Side-chain changes in a nanobody against an ASCH domain protein

The surface covered by the nanobody is a patch of strands and adjoining loops on an ASCH domain-containing protein from an uncultured Desulfovibrio species. Largely nonpolar, it also carries a few acidic and polar side chains. Every structure and every gain, loss or tie described here is computed, not measured.

Target sequence: MIYPVISIRQPWAALILLGLKDIENRSWPLPDAYVGVPILLHSSKASRFDPQSINREAHRRGMCILPCDARHVARTGCILGAIVFDGCQGNFGTPQSRWCDEDALFWWHIQEVTRLPQPIPASGHLRFWTFDLV

Starting nanobody: EVKLVESGGGLVQPGGSLRLSCAASGSISSFYRIGWYRQTPGKQRDLVADILLGVITKYGDSVKGRFTISRDNTKNTVYLQMNSLKPEDTAVYYCYGARKLNDDYWGQGTQVTVSS

The predicted pose of the binder on its target:
Amino acid sequence: MIYPVISIRQPWAALILLGLKDIENRSWPLPDAYVGVPILLHSSKASRFDPQSINREAHRRGMCILPCDARHVARTGCILGAIVFDGCQGNFGTPQSRWCDEDALFWWHIQEVTRLPQPIPASGHLRFWTFDLV
Amino acid sequence: EVKLVESGGGLVQPGGSLRLSCAASGSISSFYRIGWYRQTPGKQRDLVADILLGVITKYGDSVKGRFTISRDNTKNTVYLQMNSLKPEDTAVYYCYGARKLNDDYWGQGTQVTVSS
């Protein structure tokens, strides 16, 4: 089955999959075709990623991370799970989440998250791309 | 147009087994979530088991290790194998599918009764 995929940098991909981060900050609007459908979450490949940054970013927003499952979501260059967006808001009004960046043009709200049983290595692409999830 | 039809419910003694089937009139691959909920009178429907994205299985805490969900894409059917049944498993079992957020499909339900 072919699914749309979006690449997100760490630590933000991990924070989403842990159920803590409910907003994706983007400079472009979520296309209507992707509202309410499953989208695979790919963590961007990075030359440097400090897994401790997952906890630091949560703490900056008054949240705590349980230590147990962070290892599997702290990967880069992998499809790690799936998300479902329920809508998109332009940055014209009051933020509805602690995760809304003030300098982002659009806030995409995340309604559902699911982790894959095992990470799937994959190369990322800009915007939305596709992957065949057997 | 798309319909979900359950079968395989009935009366069984404690410790027994049943296999529920859910037949879809359309392709089950169009559902990113498909599975089973159950409901006892006066309570909300509870997740029993589902398959997400064809690859992720989830189970309710009370049925883990006893129930197994599977699907057969060639028969457009989802199965629930229920082993080691207990009286508290007595409920109406509903097949459930979602093609996208807020696009949900429910079967009519099949009664499962676990009793001496």
């Amino acid at each position: 089955m072919i699914y749309p995929v979006i690449s997100i940098r760490q630590p933000w991909a991990a924070l989403i999959l842990l159920g803590l981060k409910d907003i994706e900050n983007r400079s472009w609007p979520l296309p209507d075709a992707y509202v309410g459908v499953p989208i695979l979450l790919h963590s961007s490949k990075a030359s440097r990623f400090d897994p401790q940054s997952i906890n630091r970013e949560a703490h900056r927003r008054g949240m705590c991370i349980l230590p147990c499952d962070a290892r599997h979501v702290a990967r880069t260059g992998c499809i790690l799970g799936a998300i479902v967006f329920d809508g998109c808001q332009g940055n014209f009004g009051t933020p509805q989440s602690r995760w809304c960046d003030e300098d982002a043009l659009f806030w995409w709200h995340i309604q559902e998250v699911t982790r894959l049983p095992q990470p799937i290595p994959a190369s990322g692409h800009l915007r939305f791309w596709t992957f065949d999830l057997v | 147009e798309v319909k979900l039809v359950e079968s395989g419910g009935g009366l069984v003694q404690p410790g027994g087994s049943l296999r529920l089937s859910c037949a879809a009139s359309g392709s089950i691959s169009s559902f990113y979530r498909i599975g089973w909920y159950r409901q006892t009178p006066g309570k909300q429907r509870d997740l029993v088991a589902d398959i997400l994205l064809g690859v992720i299985t989830k189970y309710g805490d009370s049925v883990k290790g006893r129930f197994t969900i599977s699907r057969d894409n060639t028969k457009n059917t989802v199965y629930l194998q229920m082993n080691s049944l207990k009286p508290e498993d007595t409920a109406v079992y509903y097949c459930y599918g979602a093609r996208k957020l807020n696009d949900d499909y429910w079967g009519q339900g099949t009664q499962v009764t676990v009793s001496s």

Numbering is sequential along each chain and follows no antibody scheme. All changes are in the nanobody, and each mutant is made from, and compared with, the best design so far.

Mutant 1. S29->A/Y32->M/L53->I alters CDR1 and CDR2. S29 grazes target M1, Y32 rests on target P38 and hydrogen-bonds to target E112, and L53 packs against target Y3, P38 and L133. With these changes, we see much looser predicted binding. No reliable pose emerges, although methionine clearly cannot supply the tyrosine hydroxyl.

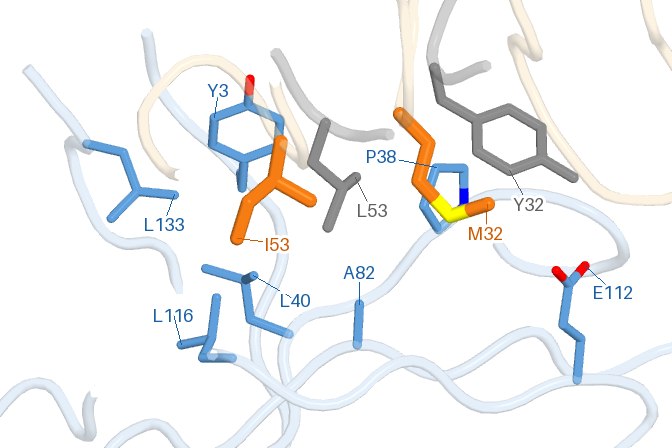
L53->I and Y32->M near target Y3, P38 and E112, with old side chains gray, new ones orange and target residues blue in all close-ups. Each close-up shows one of several predicted models, with close polar atoms joined by dashes; the text follows the consensus of the predictions, so the two can differ.

Mutant 2. Y32->L/I56->V/L101->P involves all three CDRs. Besides Y32, it replaces I56, which touches target L116, and L101, which lies against target G36, V84, D86 and Q111 and forms a backbone hydrogen bond with G36. The target is predicted to be bound far worse than by the starting design. The pose is uncertain; proline lacks a backbone NH and may disrupt the pairing with G36.

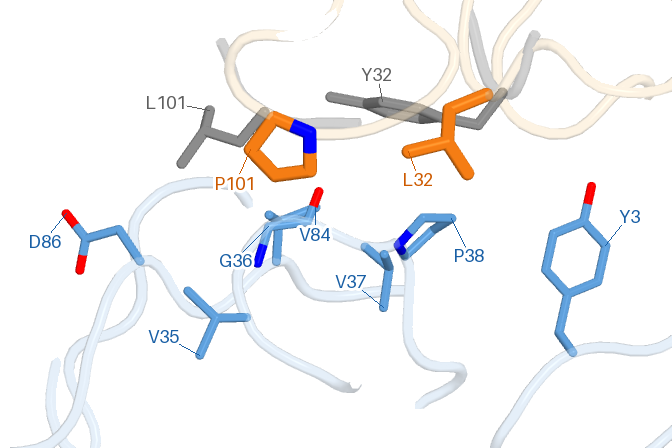
L101->P and Y32->L, laid onto the earlier design's pose, near target G36, P38 and V84.

Mutant 3. L53->V/I56->L/L101->S changes the residues facing target Y3, L116 and V84, respectively. Predicted binding is much weaker, with no dependable pose. Shortening both leucines may leave nonpolar target surface uncovered.

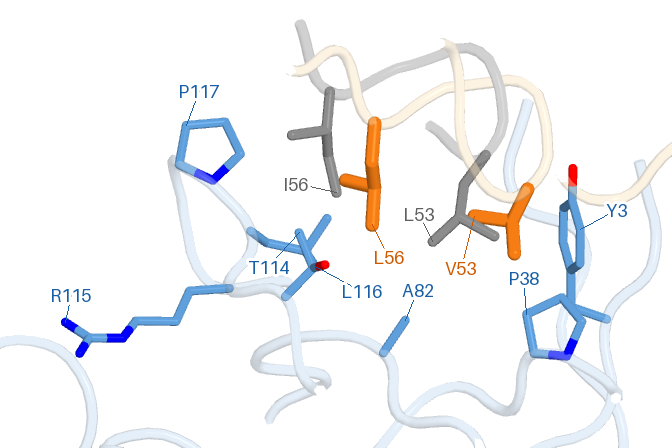
L53->V and I56->L near target Y3, P38 and L116.

Mutant 4. Y32->D/L53->F/V55->H replaces both partners of target P38, along with V55, which contacts target L133. Next to the starting design, this mutant is expected to bind far worse. Its placement is unresolved, but aspartate could be repelled by target E112.

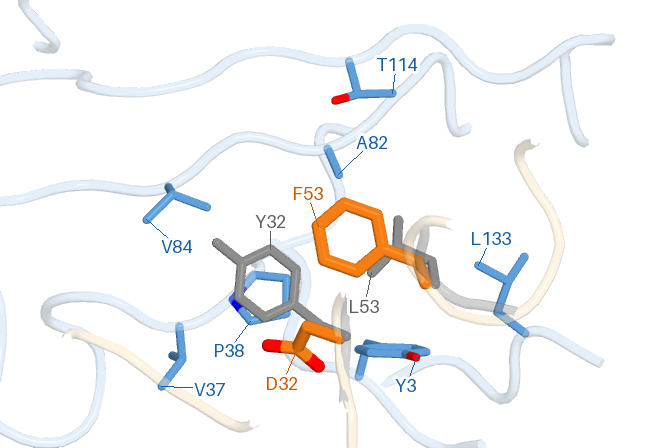
L53->F and Y32->D, laid onto the earlier design's pose, near target Y3, P38 and L133.

Mutant 5. I34->L/A98->R/K100->R changes I34 in CDR1 and A98 in CDR3, neither in steady contact, and K100, which lies on target V37. Introducing these gives much tighter predicted binding, and this becomes the best design so far. R98 forms a salt bridge with target E112, R100 stays on V37, and L34 makes no steady contact. Y32 now also reaches target V84, and L101 reaches E112. The new charge pair is a plausible cause, though no change is tested alone.

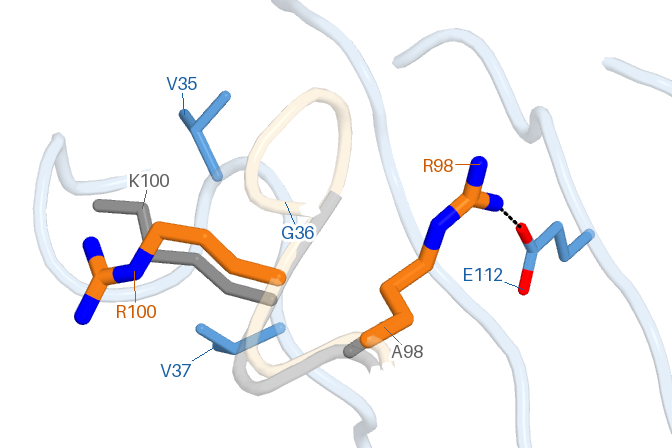
K100->R and A98->R near target V37 and E112.

Mutant 6. R33->K/R100->K exchanges two arginines, one brushing target E112 from CDR1 and one lying on target V37. The target is predicted to be bound about as well as by mutant 5, which is retained. K33 forms a salt bridge with E112, while K100 only skims target V35, G36 and V37. A gain and a loss may cancel, or neither may matter much.

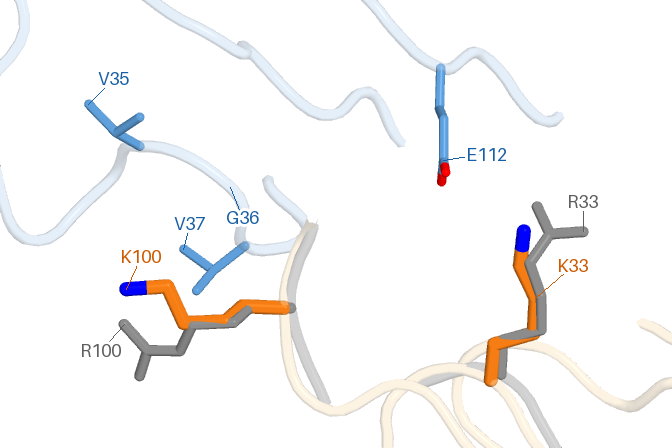
R100->K and R33->K near target V35, G36, V37 and E112.

Mutant 7. S29->L/L101->V replaces the serine grazing target M1 and the leucine spanning target G36, V84, D86, Q111 and E112. Computed binding is much weaker. L29 packs against M1, and V101 keeps the backbone bond and its contacts with G36 and Q111, but loses V84, D86 and E112. Valine is probably too short here, and the backbone bond does not appear to suffice.

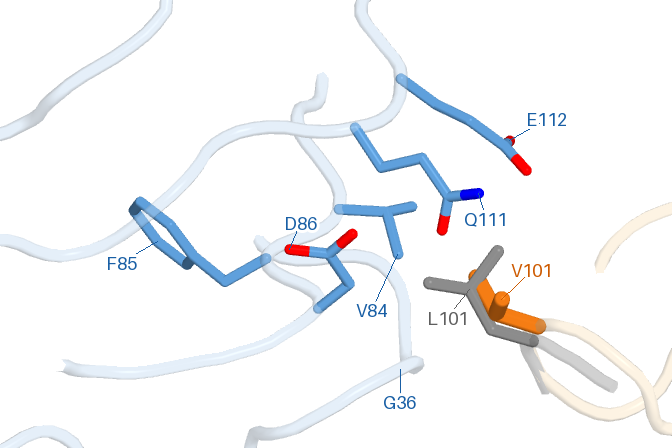
L101->V near target G36, V84, D86 and Q111.

Mutant 8. L101->R/D104->Q changes the same leucine and a CDR3 aspartate with no steady target contact. Next to mutant 5, it binds far worse in the prediction and has no trustworthy pose. Despite the nearby target acids, arginine may be a poor substitute for a compact nonpolar group against target V84.

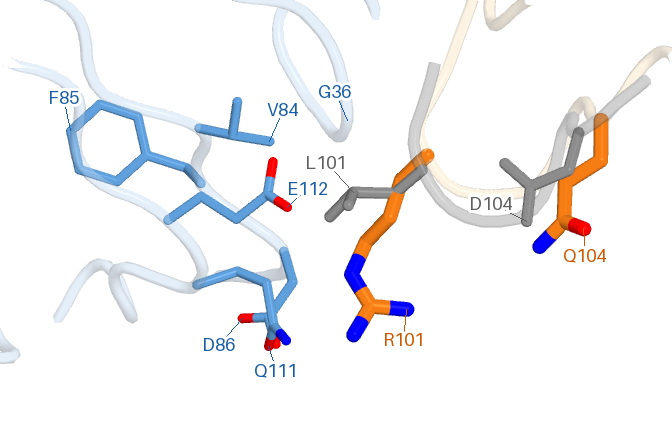
L101->R and D104->Q, with target V84, D86 and E112.

Mutant 9. Y32->F/R98->D/L101->S replaces residues that meet target E112 by hydrogen bond, salt bridge and packing, respectively. With these changes, predicted binding is much looser, and the pose is uncertain. Losing the hydroxyl and reversing the charge could both disfavor that glutamate.

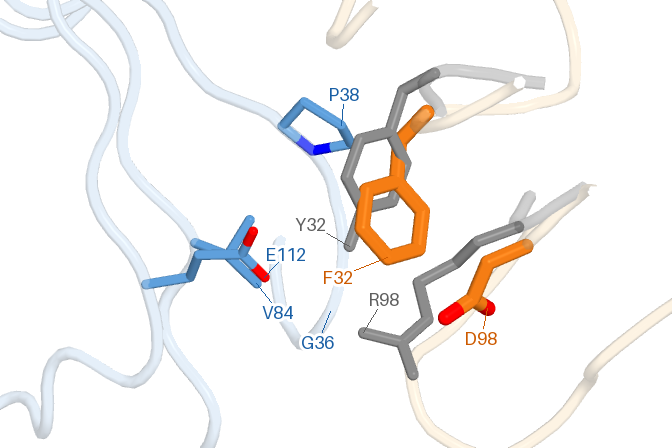
Y32->F and R98->D near target P38, V84 and E112.

Mutant 10. Y32->F/R98->G/L101->D revisits those partners of target E112. The target is expected to be bound far worse than by mutant 5. No reliable pose results; glycine cannot form the salt bridge, and aspartate would bring negative charge toward target D86 and E112.

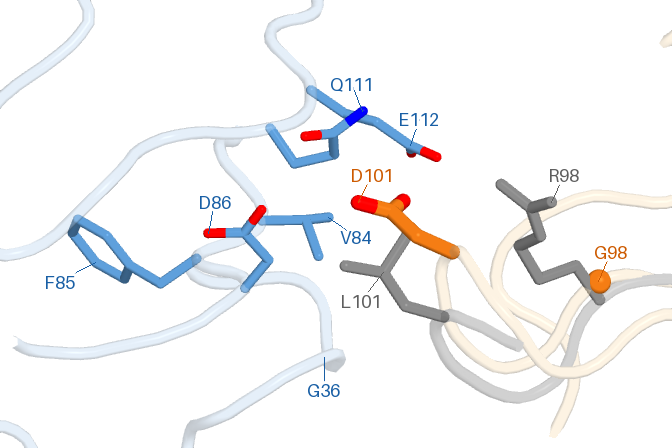
L101->D and R98->G, laid onto the earlier design's pose, near target D86 and E112.

Mutant 11. Y32->W/L53->V alters the two side chains resting on target P38. Modelled binding is much weaker, without a settled pose. Tryptophan may be too bulky for the tyrosine's site, or valine too short to cover target Y3.

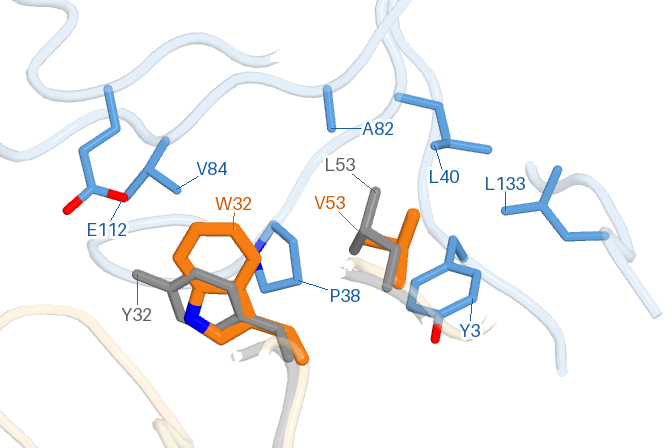
L53->V and Y32->W near target Y3, P38 and V84.

Mutant 12. Y32->F/R33->K changes the tyrosine bonded to target E112 and the arginine brushing it. Next to mutant 5, this one is predicted to bind far worse. F32 keeps target P38 but loses V84 and the hydrogen bond, and K33 has no steady contact. Since R33->K is tolerated in mutant 6, the missing hydroxyl is the likelier cause.

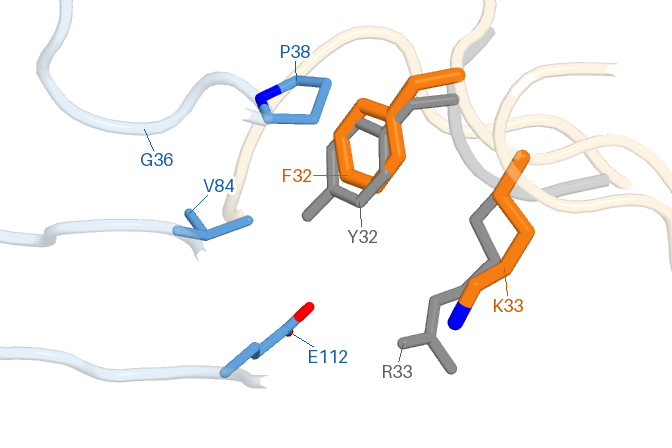
Y32->F and R33->K near target P38, V84 and E112.

Mutant 13. Y32->R/R100->Y replaces the ring on target P38 and V84 and the arginine on target V37. Introducing these gives much looser predicted binding and no dependable pose. Arginine could in principle pair with target E112, but may not reproduce the ring's packing.

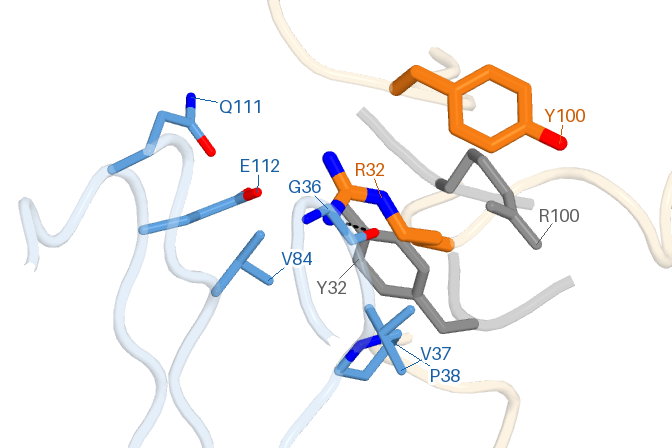
Y32->R and R100->Y near target V37, P38 and E112.

Mutant 14. Y32->M/R100->K changes the same partners of target P38 and V37. The target is predicted to be bound far worse than by mutant 5, and the pose is unresolved. Lysine at 100 is tolerated in mutant 6, so suspicion falls on methionine, which has neither ring nor hydroxyl.

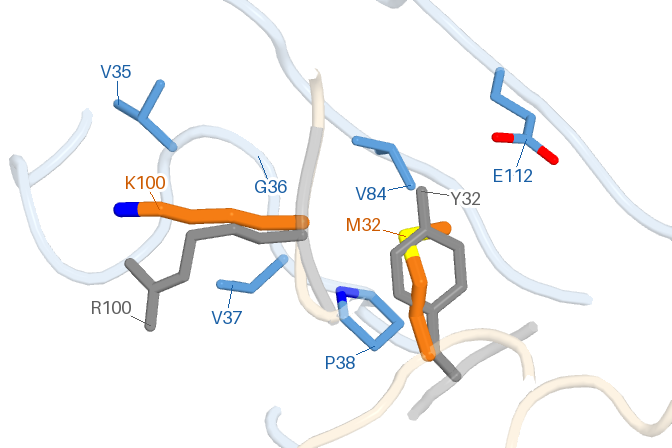
Y32->M and R100->K near target V37, P38 and V84.

Mutant 15. L53->F/R100->S replaces the leucine on target Y3, P38 and L133 and the arginine on target V37. Predicted binding is much weaker. F53 keeps Y3 and P38 and trades L133 for target A82 and T114, while I56 loses T114 and gains target P117. S100 still touches V37. The ring may crowd CDR2, but these contacts do not clearly explain the loss.

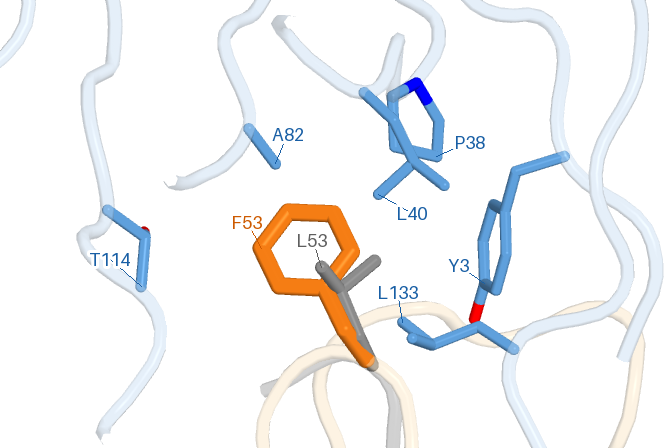
L53->F near target Y3, P38, A82 and T114.

Mutant 16. L52->V/I56->R changes CDR2 residues that both touch target T114, with I56 also on target L116. Next to mutant 5, this one is predicted to bind better, and it becomes the best design so far. Both new residues keep T114, and R56 gives up L116 while hydrogen-bonding to the backbone of target R115. L53 loses target L133. The long hydrogen-bond donor plausibly outweighs the lost packing, although V52 may also contribute.

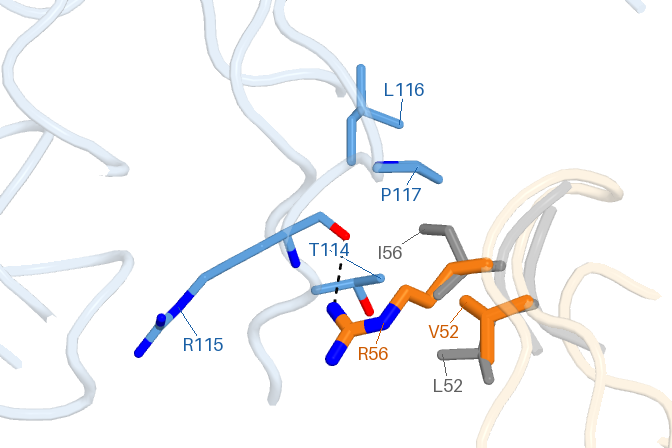
I56->R and L52->V near target T114, R115 and L116.

Mutant 17. S29->P/L53->G/R98->P replaces the serine near target M1, the leucine on target Y3 and P38, and the arginine paired with target E112. With these changes, predicted binding is much looser than for mutant 16, and no reliable pose emerges. The leucine's packing and the salt bridge are no longer possible, and prolines may distort the loops.

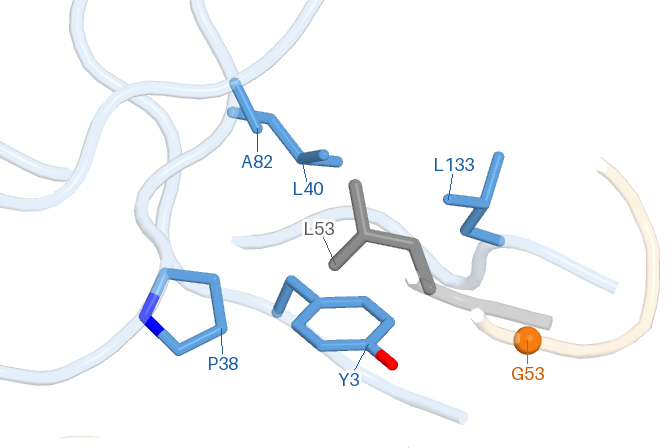
L53->G, laid onto the earlier design's pose, near target Y3 and P38.

The best design overall is mutant 16, which carries I34->L/L52->V/I56->R/A98->R/K100->R. It is predicted to bind far better than the starting nanobody, with a confidently modelled interface in which R100 also hydrogen-bonds to the backbone of target V35.

Final nanobody: EVKLVESGGGLVQPGGSLRLSCAASGSISSFYRLGWYRQTPGKQRDLVADIVLGVRTKYGDSVKGRFTISRDNTKNTVYLQMNSLKPEDTAVYYCYGRRRLNDDYWGQGTQVTVSS

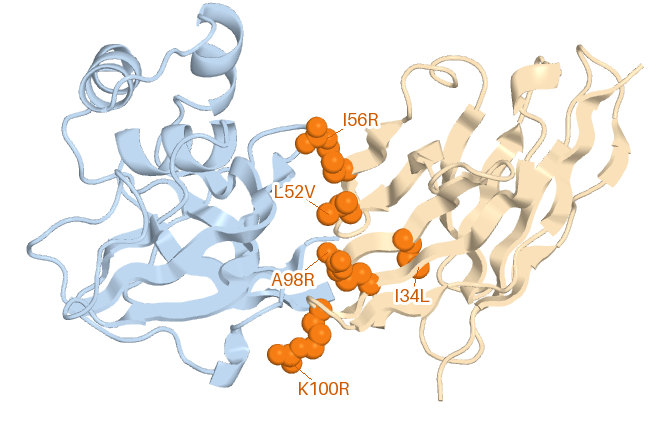
The final complex, with the target pale blue, the nanobody pale orange and side chains that differ from the start as orange spheres.

The predictions favor a binder that combines nonpolar packing with polar partners for target E112. That means tyrosine at 32 to cover target P38 and V84 and bond to E112, and arginine at 98 for the salt bridge. Leucine suits 101, against target G36 and V84, and 53, against target Y3 and P38. Valines at 52 and 55 cover target T114 and L133, arginine at 56 reaches the target R115 backbone, and arginine or lysine at 100 lies by target V37.

The predictions disfavor every mutant that replaces Y32, L53, R98 or L101, even conservatively, although these changes always come with others and individual blame remains an inference. On that evidence, a design should avoid losing the tyrosine hydroxyl, resizing those leucines, placing acids near target D86 and E112, or putting proline at CDR3 contact positions.